Interviewer: How does a nanobody grip a surface where oily side chains lie among charged ones? That is the problem posed by this site on PstB 2, a phosphate import ATP-binding protein from Listeria innocua serovar 6a.

The target sequence: MLTKKPEINTILQTTPDPHSLPAAMATEDLHVYYGDNHAIKGVDLTFPENKVTALIGPSGCGKSTYLRALNRMNDEIDGCRMEGQILYDGININRKEVDLYNVRKEIGMVFQKPNPFTKSIYENVAFGLKRHGMKNKKEIMERVEKSLRRAALWDEVKDDLGKSALSLSGGQQQRLCIARAVAMQPKVLLLDEPASALDPISTSKIEDLINELKNKYTIIIVTHNMQQAARVSDYTSFFYLGEVVEFSGTSELFTNPQEKQTEDYISGNFG

The starting nanobody: EVQLVESGGGLVQAGGSLRLSCVASGISLKHLLLAWYRQPPGNERDWVATIDGDYTDYADSVKGRFTVSRDNAKNTLYLQMNSLEPEDTATYYCWDQFTNIWGQGTLVTVSS

Co-folded model of the target and the binder:
């Protein structure tokens, strides 16, 4: 006798194939050269919307070069050229006619070393708003507060917005840089080793912040810290010598890697 | 290797003019957010001017007297300083947000 609705149908929690999800960004056959140096060697990746994707690998493997390609910051480096496609919402932005100011507004970036302006906390967050034409002081202040709250910094600085950003700790400066980026309301946020220069307490705060931000943003993070990648990301890509060796759900990559080279790197046996 | 090198500083009498230059190597300034800062003797470094594409902005103390500009062909950032006052005496630095690199500075002294 057959039952029509099995009551014990346990749905195993697995990370979906990243190619089965809507992509905020992707690259197809991406190459990056610094003069004669072929730094990125035909990389295909997809970045699902509102997920965190981590890029890991040894020093010099190309992960930061690849990250900077995504909003075309590499265009500013002498001798750097890029071939292939960089897709943002399905549109190839690796074309000369693309307006780089709009690309970089839509795809924000936070650098490894905090780079606040030598200006007040308020002015650091307000800069992009004013640069892009916002003039109403009340509207700017509302956006500044919202951005500082989103970066988990408001309660620490709300009584000192006129104070120099350089008086902040390194961890606070990095959260200020995040607030500055999110004030522009980007769709994608690129994080280039955002906690590598920070103490463990500040690192924990940045990781907690990433977990909160992923509900609103698509996040791509470069890190050499495998434990950080495991804690914050939904998907992980392992880079080696300018190539992607493996790309999968983060739990699967760290617990059941499919490539020997990935397994060796995670276990510390690669060399 | 990325470098920023300021030049054009010197001694000038009040009311005079100077043009500072910041020559970049290793990067293109064309699409970068760039700024001039100054550090008066014994004081903290203060923001002077910013340029980002066609957008420019100035500190209130220099507005109307200083003009920031960029020559992409020479990969050089400029600060034209007019109607100089003794309070403008400082070491002037250029800065690039992308690399977060500072130049070594050029000293401007304005005598009364």
């Amino acid at each position: 006798m057959l039952t029509k609705k099995p009551e014990i149908n346990t749905i195993l929690q697995t990370t979906p194939d990243p190619h089965s999800l809507p992509a905020a960004m992707a690259t197809e056959d991406l190459h990056v050269y610094y003069g004669d140096n072929h730094a990125i060697k035909g990389v295909d990746l997809t970045f699902p919307e509102n997920k965190v994707t981590a890029l890991i690998g040894p020093s010099g493997c190309g992960k930061s070069t690849y990250l900077r390609a995504l909003n075309r910051m590499n265009d500013e480096i002498d001798g750097c050229r890029m071939e292939g496609q960089i897709l943002y919402d399905g549109i190839n932005i690796n074309r000369k006619e693309v307006d780089l100011y709009n690309v970089r507004k839509e795809i924000g970036m936070v650098f490894q070393k905090p780079n606040p302006f030598t200006k007040s906390i308020y002015e650091n967050v307000a800069f992009g708003l004013k640069r892009h034409g916002m003039k109403n002081k009340k509207e700017i202040m509302e956006r500044v507060e919202k951005s500082l709250r989103r970066a988990a910094l408001w309660d620490e600085v709300k009584d000192d917005l006129g104070k120099s950003a350089l008086s902040l700790s390194g961890g606070q400066q990095q959260r200020l840089c995040i607030a500055r980026a999110v004030a522009m309301q980007p769709k994608v946020l690129l994080l280039d080793e955002p906690a590598s220069a920070l103490d463990p307490i500040s690192t924990s705060k940045i990781e907690d912040l990433i977990n909160e931000l992923k509900n609103k943003y698509t996040i791509i993070i470069v890190t050499h810290n495998m434990q950080q990648a495991a804690r914050v990301s939904d998907y992980t890509s392992f880079f080696y010598l300018g190539e992607v060796v493996e790309f999968s759900g983060t739990s699967e990559l760290f617990t059941n890697p499919q490539e020997k080279q990935t397994e060796d790197y995670i276990s510390g046996n690669f060399g | 290797e990325v470098q920023l090198v300021e030049s054009g500083g010197g001694l000038v009498q009040a009311g005079g003019s100077l043009r500072l230059s910041c020559v970049a190597s290793g990067i293109s300034l064309k699409h970068l957010l760039l700024a001039w800062y100054r550090q008066p003797p014994g004081n903290e470094r203060d923001w002077v001017a910013t340029i980002d594409g066609d957008y420019t902005d100035y500190a209130d103390s220099v507005k109307g007297r200083f003009t920031v500009s960029r020559d992409n062909a020479k990969n050089t950032l400029y600060l034209q300083m007019n109607s100089l006052e003794p309070e403008d005496t400082a070491t002037y630095y250029c800065w690039d947000q992308f690399t977060n690199i500072w130049g070594q500075g050029t000293l401007v002294t304005v005598s009364s």

Designer: It has to cover the oily groups while leaving the charges either water or a partner. All structures and outcomes here are computed, not measured. Numbering runs sequentially along each chain, without an antibody scheme. Substitutions are always in the binder, and each variant is compared with the reference, the best design so far.

Interviewer: Does Y55K/N100Q strengthen or weaken the complex?

Designer: It is predicted to weaken it greatly. In the reference, Y55 in CDR2 lies against target F127, K130 and R131, while N100 in CDR3 hydrogen-bonds to the backbone of target P114. The variant has no reliable placement. Lysine beside those positive charges may be unfavorable, but either substitution could be responsible.

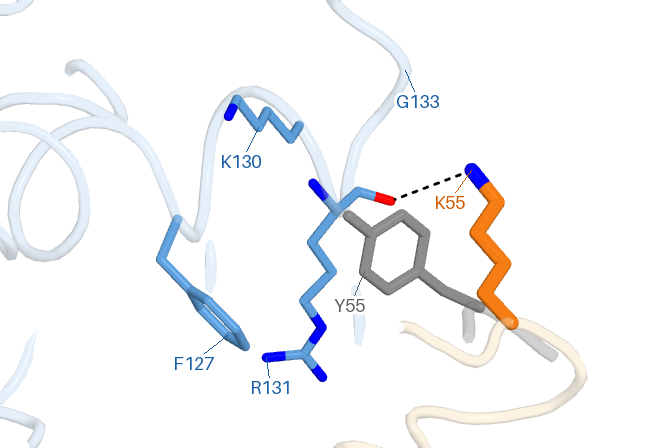
Y55K near target F127, K130 and R131, with the old side chain gray, the new one orange and target residues blue. Throughout, dashed lines are the polar contacts of just the one model drawn; the text goes by what most predictions agree on, which may be fewer bonds.

Interviewer: Give a verdict on L32N/Y55L: tighter, looser or the same?

Designer: Much looser, by prediction, with no dependable bound structure. L32 in CDR1 normally rests against target E76. Asparagine makes that position polar, while leucine at 55 gives up the ring beside target F127. Both could cost packing.

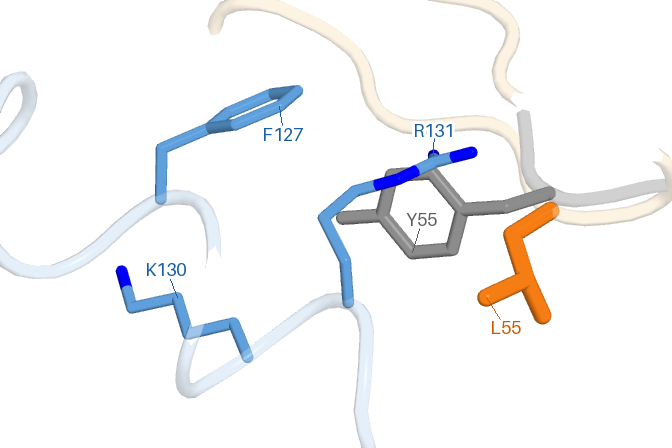
Y55L beside target F127, K130 and R131.

Interviewer: Is D52P likely to reinforce the interaction?

Designer: No, it is expected to undermine it severely. D52 in CDR2 holds target R131 through a salt bridge and a hydrogen bond from its own backbone. Proline has neither the charge nor a backbone NH, which may explain why no convincing complex emerges.

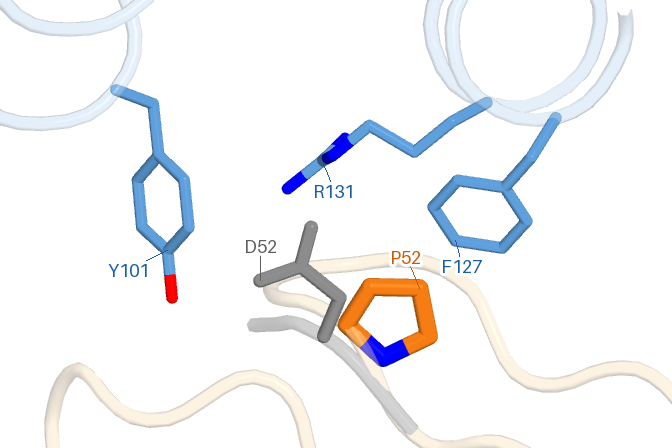
D52P laid onto the earlier design's pose, with target Y101, F127 and R131.

Interviewer: Does L32P strengthen or weaken binding?

Designer: It weakens predicted binding sharply, leaving the nanobody's position uncertain. Proline removes the leucine that meets target E76 and restricts the backbone, so it may also distort CDR1.

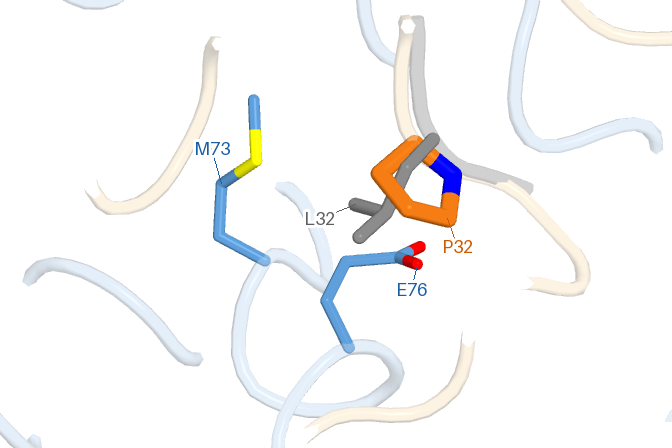
L32P beside target M73 and E76.

Interviewer: What is the verdict on S28V/L33V?

Designer: Tighter, as modelled, and this CDR1 pair enters the reference. V28 keeps serine's backbone hydrogen bond with target E76 and adds packing against E76 and D78. V33, like leucine, touches target F117 and F127. Elsewhere, binder F98 gains contact with target R68, while G26 loses part of its hydrogen bonding to target D78. The extra packing plausibly helps, though neither substitution is isolated.

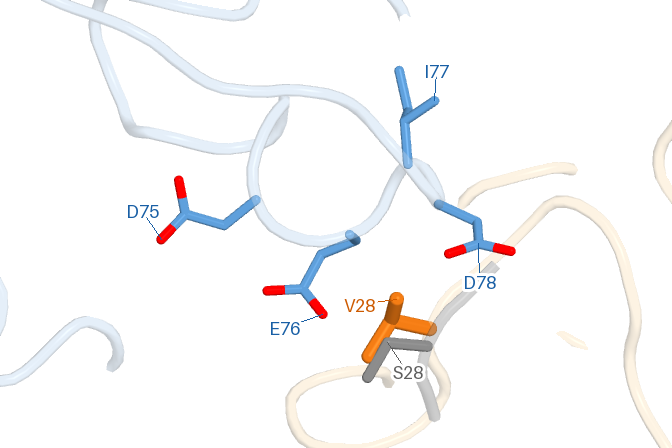
S28V beside target E76, I77 and D78.

Interviewer: Is Y55D/Q97E likely to reinforce the complex?

Designer: No, it is predicted to undermine it badly. Y55 loses its ring, and Q97 in CDR3, which touches target F117 and bonds through its backbone to N115, becomes charged. No trustworthy arrangement results, suggesting that nearby positive charges on the target are not enough to make acids welcome.

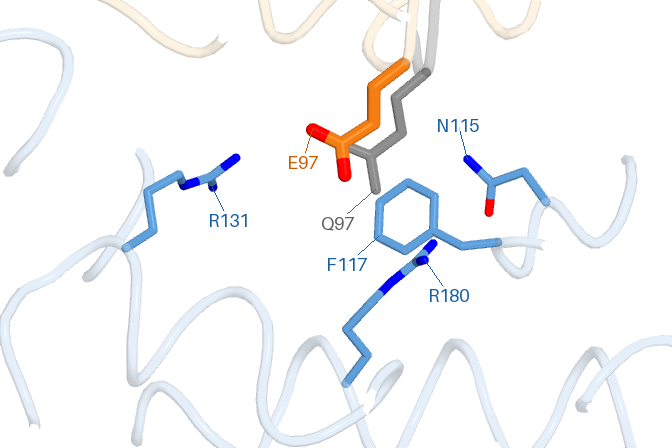
Q97E with target N115, F117, R131 and R180.

Interviewer: Does D54L/F98Y strengthen it or weaken it?

Designer: Weakens it, in the prediction. D54 in CDR2 only grazes target R131, and leucine finds no lasting contact. F98 in CDR3 nestles among target R68, M73, E76, I77 and F111. Tyrosine keeps all but R68, and binder N100 loses its bond to target P114. A hydroxyl may suit this partly oily pocket poorly, although D54L could contribute.

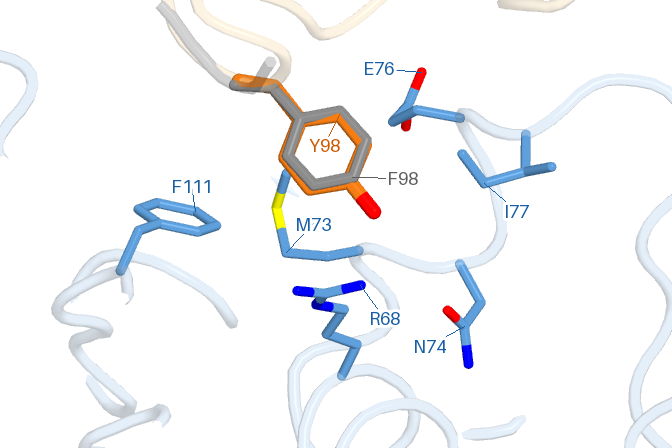
F98Y among target R68, M73, E76, I77 and F111.

Interviewer: Tighter, looser or the same with G26D/D57G?

Designer: Far looser, as computed, with no settled pose. G26 in CDR1 pairs backbone to backbone with target D78, so aspartate there could bring like charges together. D57 in CDR2 brushes target K119, and glycine removes a potentially helpful charge.

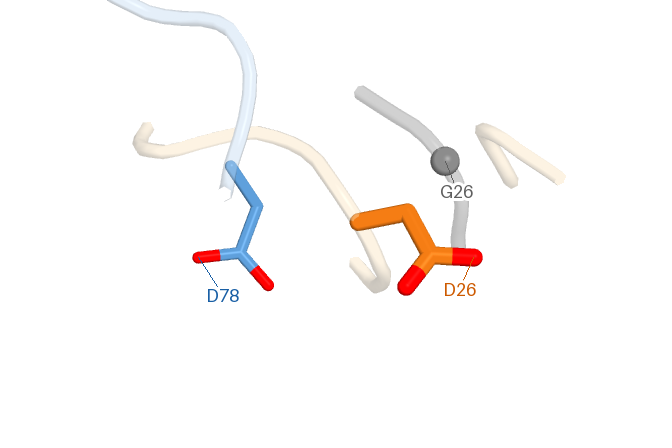
G26D beside target D78.

Interviewer: Would Y55F/F98Y reinforce the interaction?

Designer: No, the predicted loss is large. F55 retains tyrosine's contacts with target F127, K130 and R131, while Y98 again lacks the contact with target R68. These modest changes don't explain the size of the loss. Comparison with D54L/F98Y hints that the hydroxyl of Y55 matters, without isolating it.

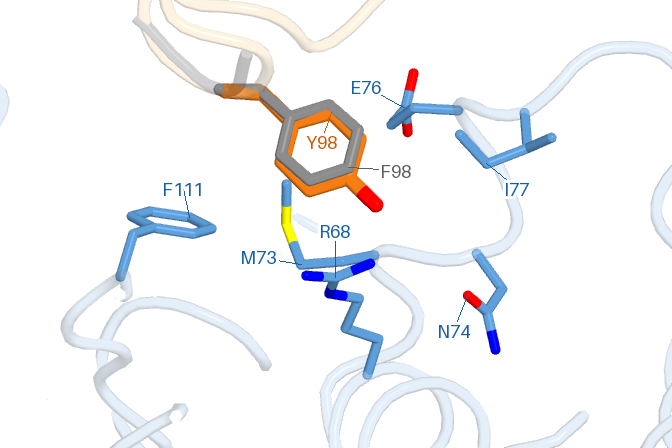
F98Y with target R68, M73, E76, I77 and F111.

Interviewer: Does G26A/Y55N strengthen or weaken the complex?

Designer: It weakens the modelled complex greatly, and no clear binding geometry remains. Alanine could in principle keep the backbone bond with target D78, whereas asparagine cannot match tyrosine's broad face against target F127, K130 and R131. That makes Y55N the likelier cause, though only by inference.

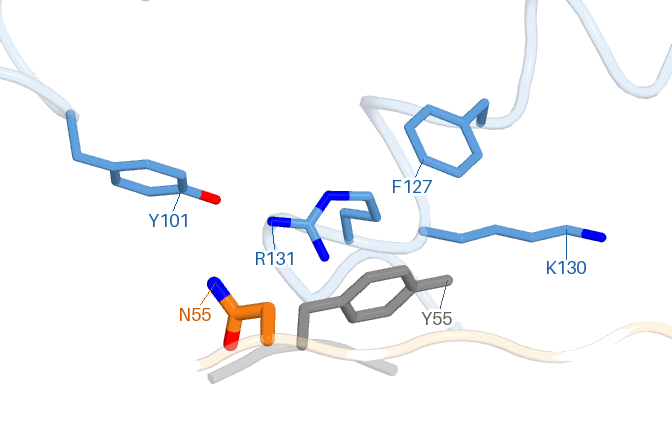
Y55N with target Y101, F127, K130 and R131.

Interviewer: Your verdict on G26Q/V28I?

Designer: Predicted tighter, and both are carried forward. Q26 preserves the backbone pairing with target D78. I28 keeps valine's backbone bond to target E76 and its packing against E76 and D78, while binder H31 loses its hydrogen bond to E76. Isoleucine may fill the space better, but the contacts offer no clear explanation.

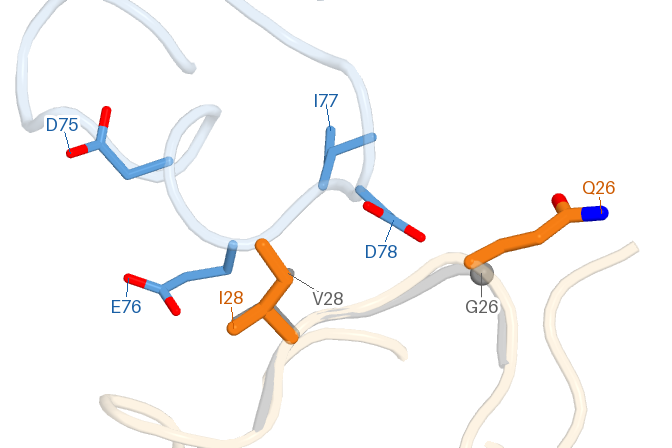
V28I and G26Q along target D75, E76, I77 and D78.

Interviewer: Is I27K/Q97L likely to reinforce binding?

Designer: No, it is expected to undermine it heavily. I27 in CDR1 only skims target E76 and D78, and the backbone of Q97 bonds to target N115. The variant cannot be placed with confidence, so contacts cannot tell us which substitution does the damage.

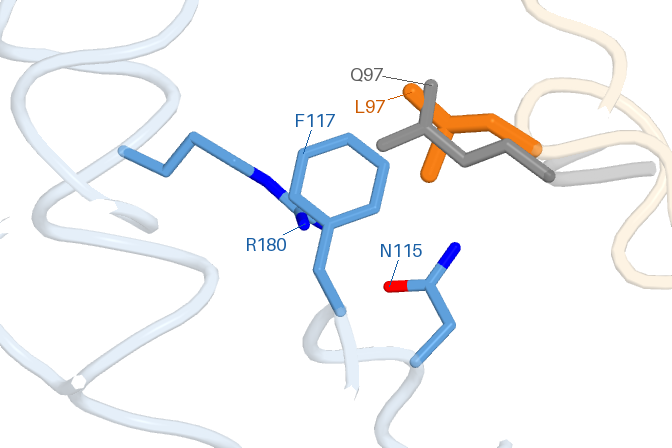
Q97L near target N115, F117 and R180.

Interviewer: Does W95L strengthen or weaken the complex?

Designer: Weakens it greatly, by prediction. W95 in CDR3 leans on target F117, whereas leucine makes no persistent contact. Binder Q97 picks up F117, but Q26 loses its bond with target D78, and F98 loses target R68 and E76. The large ring may help seat the whole interface.

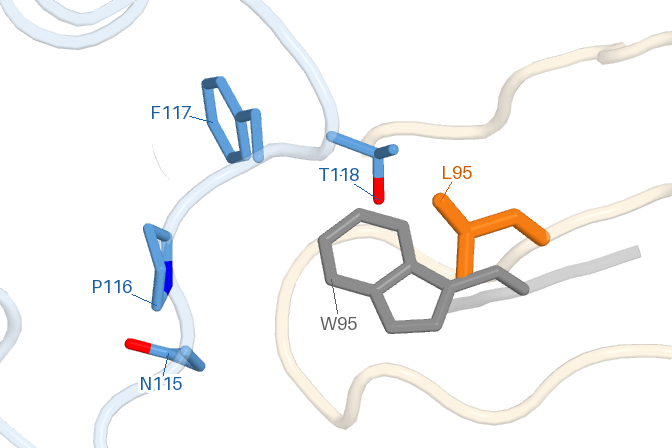
W95L beside target N115, P116, F117 and T118.

Interviewer: And Q97L alone: tighter, looser or the same?

Designer: Tighter, as computed, so it joins the reference. Leucine keeps the backbone bond to target N115 and adds packing against it, apparently outweighing a lost salt bridge between binder D57 and target K119. This points to I27K, alone or in combination, as the earlier pair's problem, perhaps because I27 supports its own loop.

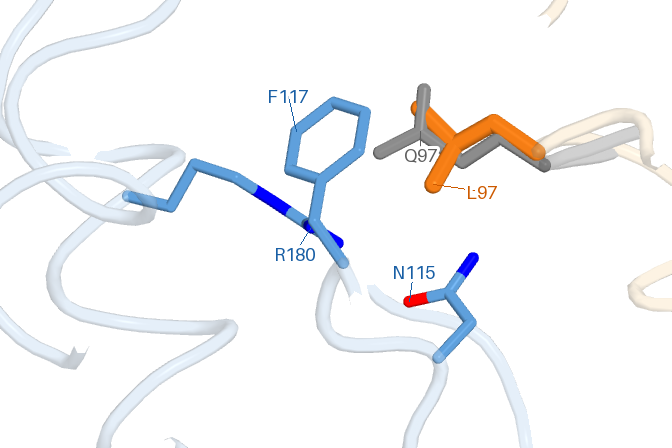
Q97L near target N115, F117 and R180.

Interviewer: Is V33G likely to reinforce the interaction?

Designer: No, it is predicted to undermine it severely, leaving no credible pose. V33 sits against target F117 and F127, as leucine does in the starting design. Glycine has no side chain to cover those rings and may also loosen CDR1.

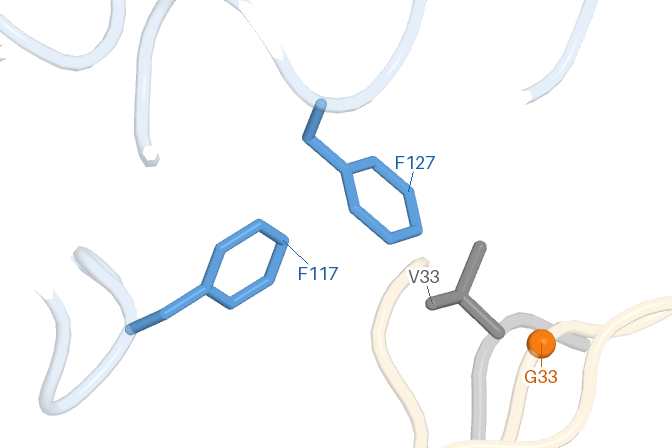
V33G beside target F117 and F127.

Interviewer: Which design comes out best overall?

Designer: The one carrying G26Q/S28I/L33V/Q97L. Its interface is modelled with confidence, and its predicted binding is far better than the starting design's.

Its sequence: EVQLVESGGGLVQAGGSLRLSCVASQIILKHLVLAWYRQPPGNERDWVATIDGDYTDYADSVKGRFTVSRDNAKNTLYLQMNSLEPEDTATYYCWDLFTNIWGQGTLVTVSS

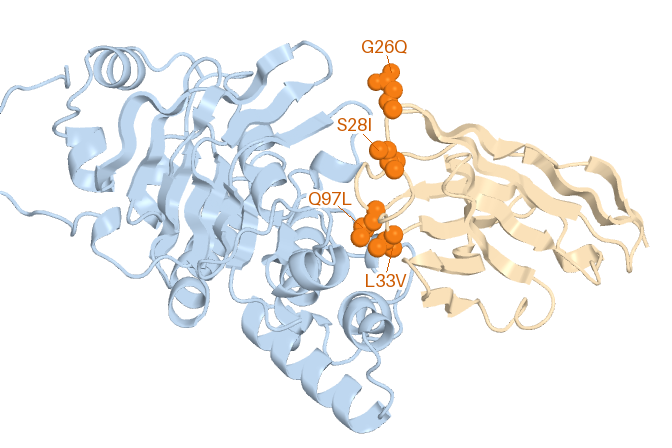
The final complex, with the target pale blue, the binder pale orange and side chains that differ from the start as orange spheres.

Interviewer: What does this target want from a binder?

Designer: The predictions favor nonpolar cover for target F117 and F127, supplied by binder V33, W95 and Y55, with D52 pairing with target R131. Along target E76 to D78, they favor backbone hydrogen bonds from positions 26 and 28, a branched nonpolar side chain at 28, and leucine at 32. In CDR3, they favor leucine at 97 against target N115 and phenylalanine at 98 beside target M73, I77 and F111.

They argue against proline at 32 or 52, glycine at 33, and shrinking W95 to leucine. The case against replacing Y55, or introducing tyrosine at 98, lysine at 27 or acids at 26 and 97, is less certain because it rests on paired substitutions.